# Designing a nanobody against EthD

The target is the ethyl tert-butyl ether degradation protein EthD: MAGAKIVVLYPRPKDIEAFDRIYHDEHVPMVGEKMSHKTKVVISKVVASPQGEPPFHLVVELYYKSMADLQASAGSAGGKETVDHAHEISTGGAPIFLITEEETLTF

The starting nanobody, numbered sequentially along its chain, is: QVQLQESGGGLVQAGGSLRLSCAASGNIYNLALMGWYRQAPGKEREFVAAILLNGRTSYADSVKGRFTISRDNAKNTVYLQMNSLKPEDTAVYYCASVFSNYWGQGTQVTVSS

Backbone model:
């Protein structure tokens, strides 16, 4: 059936290299340990936007088999800890969280 | 900014019912995913139930069929109807807006055998 995603948009930090280091060294392991039920994580660095300066630096997608699994993960103690850390490290502004239902088309 | 206030906790006999309320203030979009969590003495805080702004719900397996989460968006209030209570449901219950980092102070639920 339809999968679900938590999409996290991180605003551009003032020190990109410092943010990338902290994200990789501290946040990624926390996601791995604390975000239960996830099936895949995709981390996308924004490289350009035809609209001008991109408003976001990093787009992260946490995949779940269902909305129920997403809600159980995000609402767990580990999920709370992970969200707190995302806010802490996002020095360019509060991260944007989007909760989505997805449909996959294969070509 | 969001403020969350729980009410409705108390002492109840096993098999009984309680209804918890969570009054929320603030921007309704900060309330898009509201949840109930609980923490028993000596245990980690655990997920109980969650509800999206559009009314879609999810439950921990341990409470499915016994607890019902609902919301009244006009009153910015989230409810947890707890039926068929068991002593293992004894805990402090917290209301939360998880992605906005807002948590209530908690309300005690004690279920006697």
């Amino acid at each position: 059936m339809a999968g679900a995603k938590i999409v996290v948009l991180y605003p551009r930090p003032k020190d990109i290299e410092a943010f990338d280091r902290i994200y990789h060294d501290e946040h990624v392991p926390m996601v791995g340990e604390k975000m239960s039920h996830k099936t895949k994580v995709v981390i996308s660095k924004v490289v350009a936007s035809p609209q001008g300066e991109p408003p976001f630096h990093l787009v992260v997608e946490l995949y779940y088999k269902s909305m129920a699994d997403l809600q159980a993960s995000a609402g767990s103690a580990g999920g709370k800890e992970t969200v707190d850390h995302a806010h802490e490290i996002s020095t360019g502004g509060a991260p944007i969280f989007l909760i989505t239902e997805e449909e996959t088309l294969t070509f | 900014q969001v403020q969350l206030q729980e009410s409705g906790g108390g002492l109840v006999q096993a098999g009984g019912s309680l209804r918890l309320s969570c009054a929320a203030s603030g921007n309704i979009y900060n309330l898009a995913l509201m949840g109930w969590y609980r923490q028993a003495p000596g245990k980690e805080r655990e997920f109980v139930a969650a509800i999206l702004l559009n009314g879609r719900t999810s439950y921990a397996d341990s409470v499915k069929g016994r607890f019902t989460i609902s919301r009244d968006n006009a009153k910015n209030t989230v409810y947890l109807q707890m039926n068929s209570l068991k002593p293992e449901d004894t805990a402090v219950y917290y209301c939360a807006s998880v992605f906005s980092n807002y948590w209530g102070q908690g309300t005690q639920v004690t279920v006697s055998s």

Every structure and outcome here comes from computer prediction, and none has been confirmed by experiment.

## The CDR3 and CDR2 loops

What does p.Asn101Arg do in CDR3? The starting design has no reliable pose, so Asn101 has no known partners. The mutant outperforms it in silico and becomes the running best. Arg101 lies against the target's helical Val83, Asp84 and His87 and forms a salt bridge with Asp84, a charge pairing that probably helps anchor the loop.

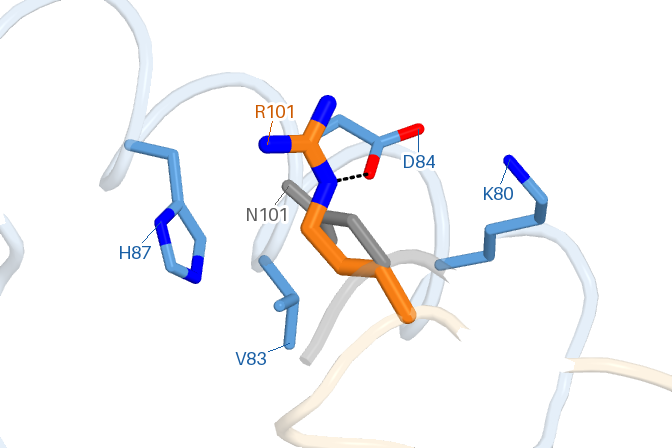
Mutation p.Asn101Arg beside target Lys80, Val83, Asp84 and His87, with the old side chain gray, the new one orange and target residues blue. Here and below, any dashes link polar atoms that lie close in one sampled model; the text goes by what most predictions agree on, which may be fewer bonds.

How does p.Arg56Gln fare in CDR2, where arginine packs against target Glu101 in a salt bridge? The mutant ranks about level with the running best, which stays. Gln56 hydrogen-bonds to the same glutamate, so a neutral polar partner seems sufficient.

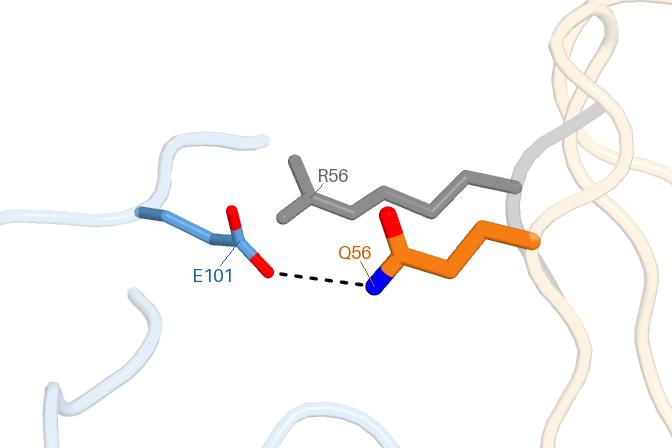
Mutation p.Arg56Gln with target Glu101.

What follows from p.Ser58Gly with p.Tyr59Lys? In CDR2, Ser58 rests on target Met67, while Tyr59 only grazes target Ala68. This mutant ranks lower and is set aside. It has no dependable pose, and the two mutations' effects cannot be separated.

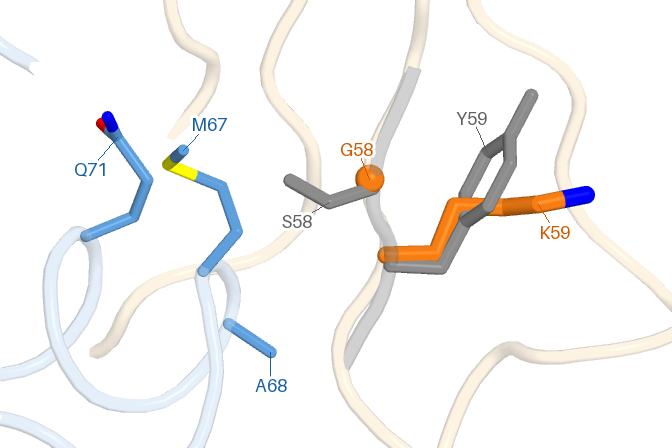
Mutations p.Ser58Gly and p.Tyr59Lys laid onto the earlier pose, with target Met67, Ala68 and Gln71.

What happens when CDR3 takes p.Val98Pro and p.Phe99Leu? Val98 sits against target Ala74 and Gly75, and Phe99 reaches target Ile6, Leu70, Ala74, Val83, Phe97 and Ile99. The mutant ranks far higher, and both mutations carry forward.

Pro98 keeps valine's partners, while Leu99 retains all but Leu70 and Val83. Framework Tyr37 now packs on target Gln71, and the binder's Arg101 loses its packing against Asp84 while keeping the salt bridge. Proline may stiffen the loop, and leucine may fit the hydrophobic patch more comfortably, but neither can be credited alone.

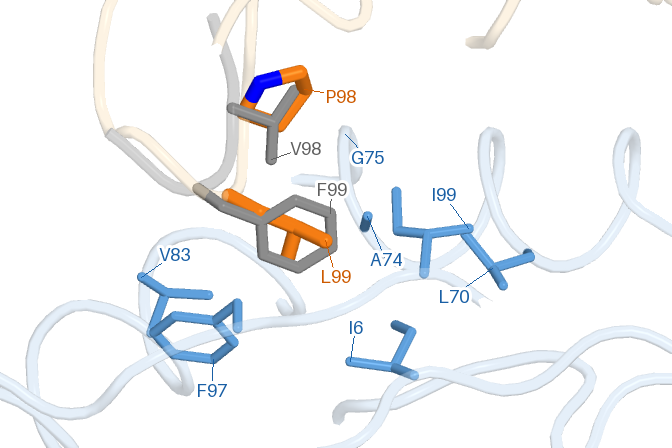
Mutations p.Val98Pro and p.Phe99Leu with target Ile6, Leu70, Ala74, Gly75, Val83, Phe97 and Ile99.

And p.Pro98Trp, replacing the ring that lies on target Ala74 and Gly75? It underperforms by a wide margin in silico, so proline stays. No reliable pose emerges, perhaps because tryptophan is too bulky for a site so close to the helix.

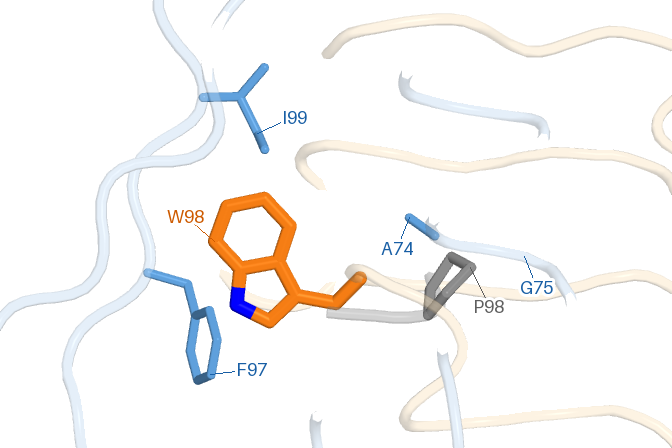
Mutation p.Pro98Trp with target Ala74, Gly75, Phe97 and Ile99.

## Around target Met67 and Gln71

What is the effect of p.Ala50His with p.Ser58Leu? In the running best, these CDR2 residues touch target Gln71 and Ala68, respectively. The mutant ranks much lower and is dropped. His50 packs on Gln71 and hydrogen-bonds to it, and Leu58 meets target Met67. However, framework Tyr37 loses its packing on Gln71, as does Phe47 on Ala68. The added bulk may push the framework away from the helix.

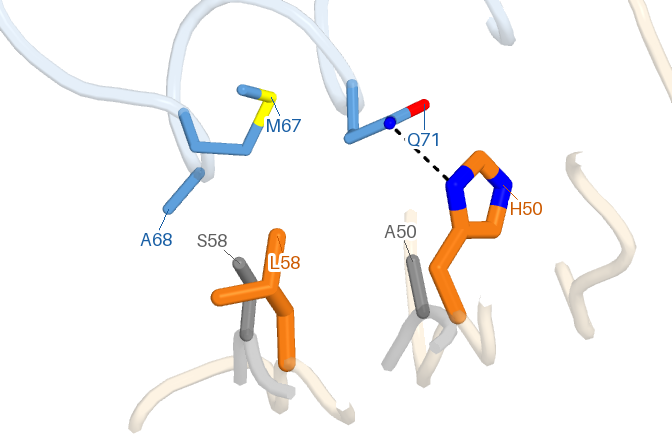
Mutations p.Ala50His and p.Ser58Leu with target Met67, Ala68 and Gln71.

What comes of p.Leu52Tyr, at a CDR2 position with no lasting target contact? The mutant outperforms the running best in silico and replaces it. Tyr52 packs against target Met67 and hydrogen-bonds to target Gln71. A ring tipped with a hydroxyl plausibly suits these neighbors, one nonpolar and one polar.

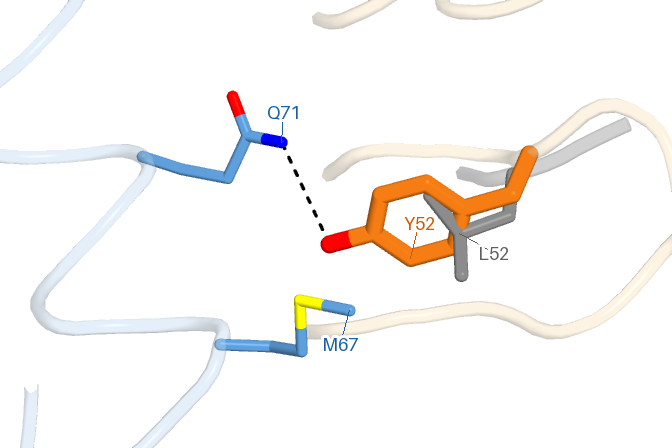
Mutation p.Leu52Tyr with target Met67 and Gln71.

## CDR1 and the hydrophobic patch

How does the design respond to p.Leu33Lys with p.Arg101Leu? Leu33 in CDR1 touches target Gln71 and Ile99. Arg101 packs on target Val83 and His87, hydrogen-bonds to His87 and pairs with Asp84. The mutant ranks far lower and is not kept. Its pose is uncertain. Leucine cannot form arginine's polar bonds, and lysine may bring charge too near Ile99, so either could be responsible.

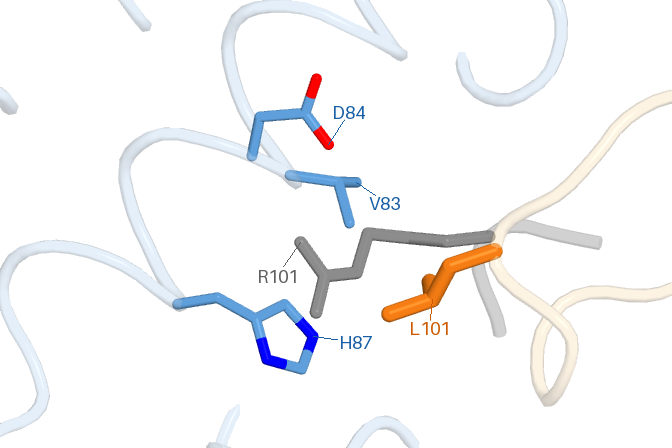
Mutation p.Arg101Leu laid onto the earlier pose, with target Val83, Asp84 and His87.

What about p.Leu33Met with p.Ala50Ser? Both original residues touch target Gln71, and Leu33 also meets target Ile99. The pair underperforms in silico, leaving the running best in place. Met33 and Ser50 keep the same partners, so the contacts do not explain the decline.

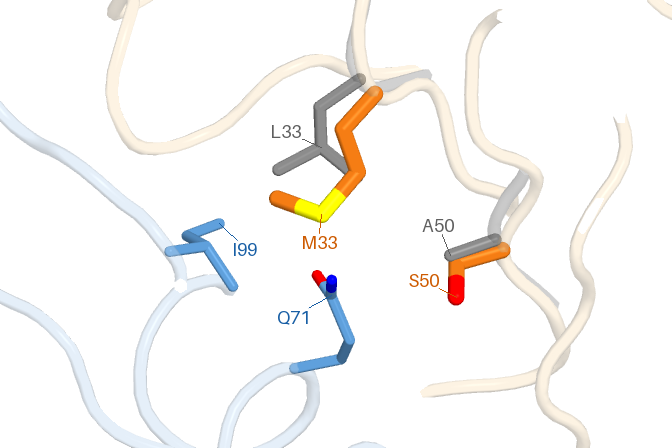
Mutations p.Leu33Met and p.Ala50Ser with target Gln71 and Ile99.

Where does p.Leu99Arg lead? The binder's Leu99 nestles among target Ile6, Ala74, Phe97 and Ile99. The mutant ranks far below the running best and is discarded. It cannot be placed with confidence, probably because burying a charge among these nonpolar residues is costly.

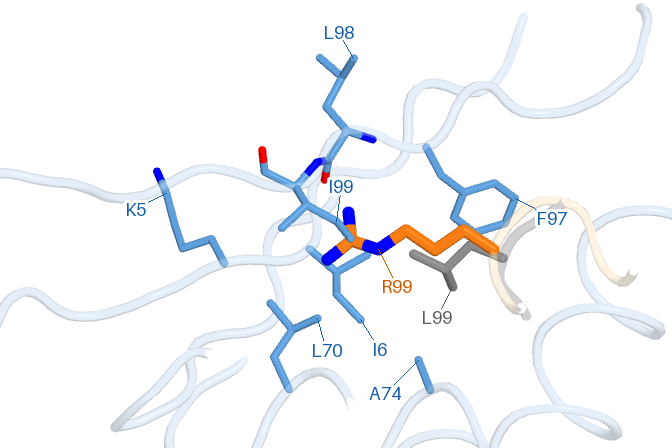
Mutation p.Leu99Arg laid onto the earlier pose, with target Lys5, Ile6, Leu70, Ala74, Phe97, Leu98 and Ile99.

What if p.Leu99Gly accompanies p.Arg101Asp? These replace the leucine in that hydrophobic patch and the arginine that engages target Val83, Asp84 and His87. In silico, the mutant underperforms heavily, and neither mutation is retained. There is no trustworthy pose. Glycine would leave the patch unfilled and aspartate could repel Asp84, though the share of each is unknown.

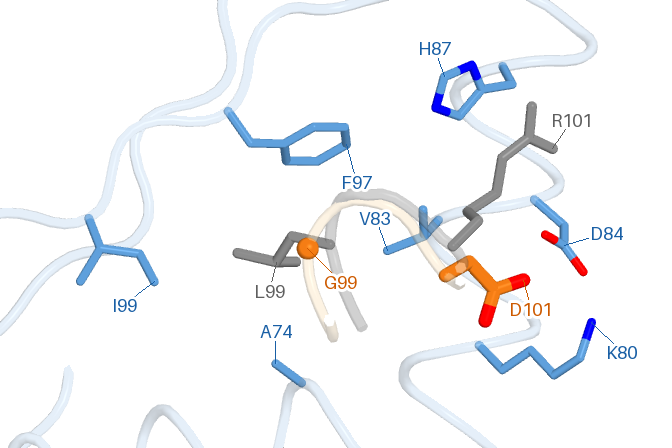
Mutations p.Leu99Gly and p.Arg101Asp laid onto the earlier pose, with target Ala74, Lys80, Val83, Asp84, His87, Phe97 and Ile99.

## Polar and charged contacts

Does p.Arg56Lys make a difference at the salt bridge with target Glu101? The ranking is essentially unchanged, and arginine stays. Lys56 preserves the bridge, while framework Arg45 loses a hydrogen bond to the backbone of target Gly75. Together with the glutamine result, this suggests that position 56 tolerates various long polar side chains.

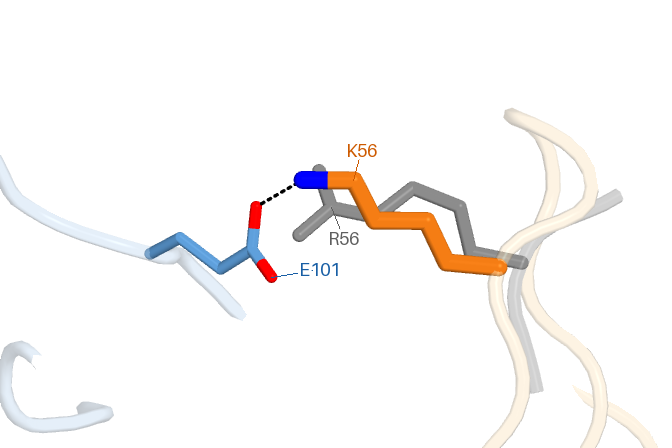
Mutation p.Arg56Lys with target Glu101.

How do p.Ser58Trp and p.Arg101His fare together? Ser58 now just brushes target Met67, and Arg101 holds its contacts with target Val83, Asp84 and His87. The mutant ranks much lower, so the running best stands.

Trp58 packs on Met67, and framework Trp103 gains contact with target Lys80. His101 still touches Val83 and His87 but has a hydrogen bond to Asp84 in place of the salt bridge. The binder also loses Arg45's bond to target Gly75, Ala50's packing on target Gln71 and Tyr52's on Met67. Crowding at 58, weaker charge pairing at 101, or both may be to blame.

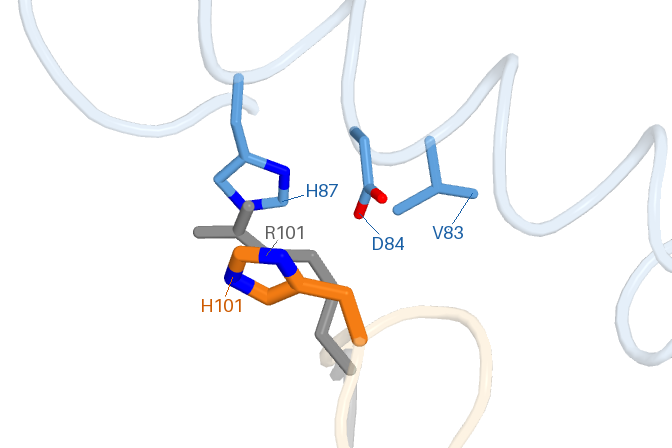
Mutation p.Arg101His with target Val83, Asp84 and His87.

What does p.Tyr52Phe do to the residue that packs on target Met67 and hydrogen-bonds to target Gln71? This mutant underperforms in silico, and tyrosine is kept. Phe52 touches Met67 and target Ile99 but cannot make the hydrogen bond, and framework Tyr37 loses its own bond to Gln71. The hydroxyl thus appears to support a small polar network.

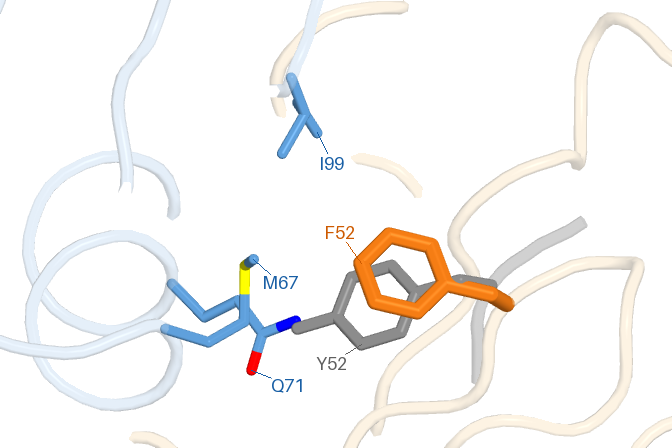
Mutation p.Tyr52Phe with target Met67, Gln71 and Ile99.

What does p.Ser58Gly do alone, given serine's glancing contact with target Met67? The mutant ranks far lower and is passed over. Gly58 has no steady partner, but losing so light a touch hardly explains the drop. Glycine may instead loosen the binder's backbone here.

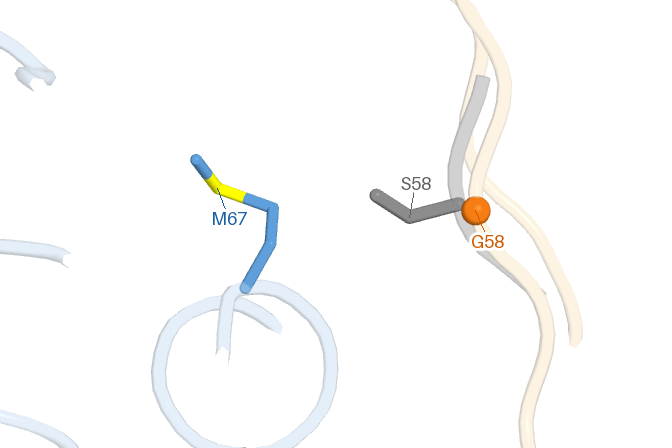
Mutation p.Ser58Gly with target Met67.

How does p.Arg101Glu play out, reversing the charge that lies by target Val83, Asp84 and His87? It ranks lower, and arginine remains. The new glutamate still touches Val83 but loses His87 and sits near the like charge of Asp84. Repulsion and the lost bonds are the likely causes.

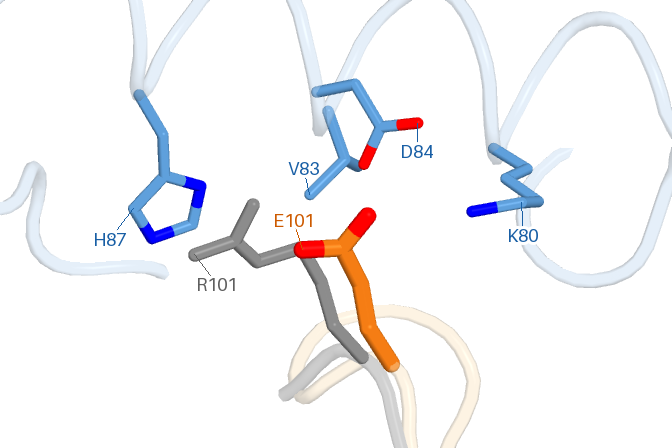
Mutation p.Arg101Glu with target Lys80, Val83, Asp84 and His87.

## The CDR1 side of the interface

What results from p.Asn30Asp with p.Leu33Gly? Asn30 has no consistent target partner, while Leu33 packs on target Gln71 and Ile99. The mutant outperforms the running best in silico, and both mutations are kept. Neither new residue holds a steady target contact, so the gain has no direct explanation. Removing leucine might make room for Tyr52, which now also packs on Gln71, but neither mutation is tested alone.

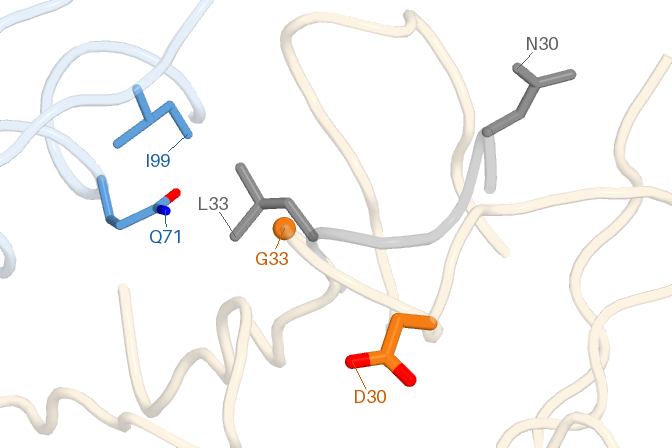
Mutations p.Asn30Asp and p.Leu33Gly with target Gln71 and Ile99.

## What EthD asks of a binder

The best design overall carries p.Asn30Asp, p.Leu33Gly, p.Leu52Tyr, p.Val98Pro, p.Phe99Leu and p.Asn101Arg. It ranks far higher than the start and has a confidently predicted interface.

Its sequence is: QVQLQESGGGLVQAGGSLRLSCAASGNIYDLAGMGWYRQAPGKEREFVAAIYLNGRTSYADSVKGRFTISRDNAKNTVYLQMNSLKPEDTAVYYCASPLSRYWGQGTQVTVSS

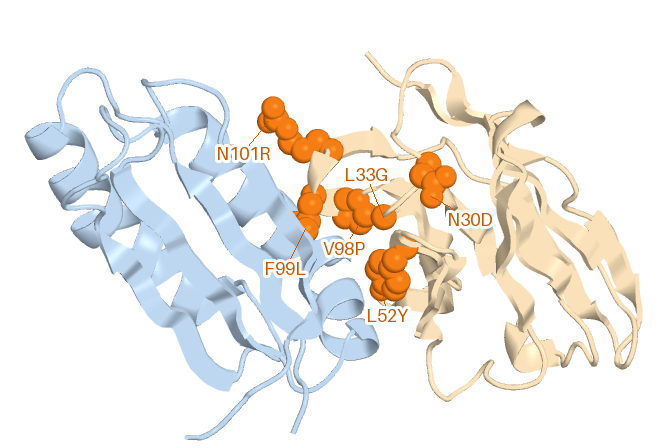
The whole final complex, with the target pale blue, the binder pale orange and side chains that differ from the start as orange spheres.

In CDR3, the predictions favor a compact proline at 98 against target Ala74 and Gly75, and a nonpolar leucine at 99 among target Ile6, Ala74, Phe97 and Ile99. Position 101 does best with arginine, whose length and positive charge suit target Val83, Asp84 and His87.

Around target Met67 and Gln71, they favor tyrosine with its hydroxyl at 52, and keeping the small Ala50 and Ser58. The framework contributes too: Tyr37 hydrogen-bonds to Gln71, Phe47 packs on target Ala68, Gln71 and Ala72, and Arg45 and Trp103 meet target Gly75. Position 56 accepts arginine, lysine or glutamine opposite target Glu101, and position 33 needs no side chain, at least alongside Asp30.

The predictions disfavor tryptophan at 98, arginine at 99, negative charge at 101, and phenylalanine at 52 or glycine at 58. Added bulk at 50 or 58 also looks risky, although it is only tried in combinations, where new contacts come with the loss of established ones.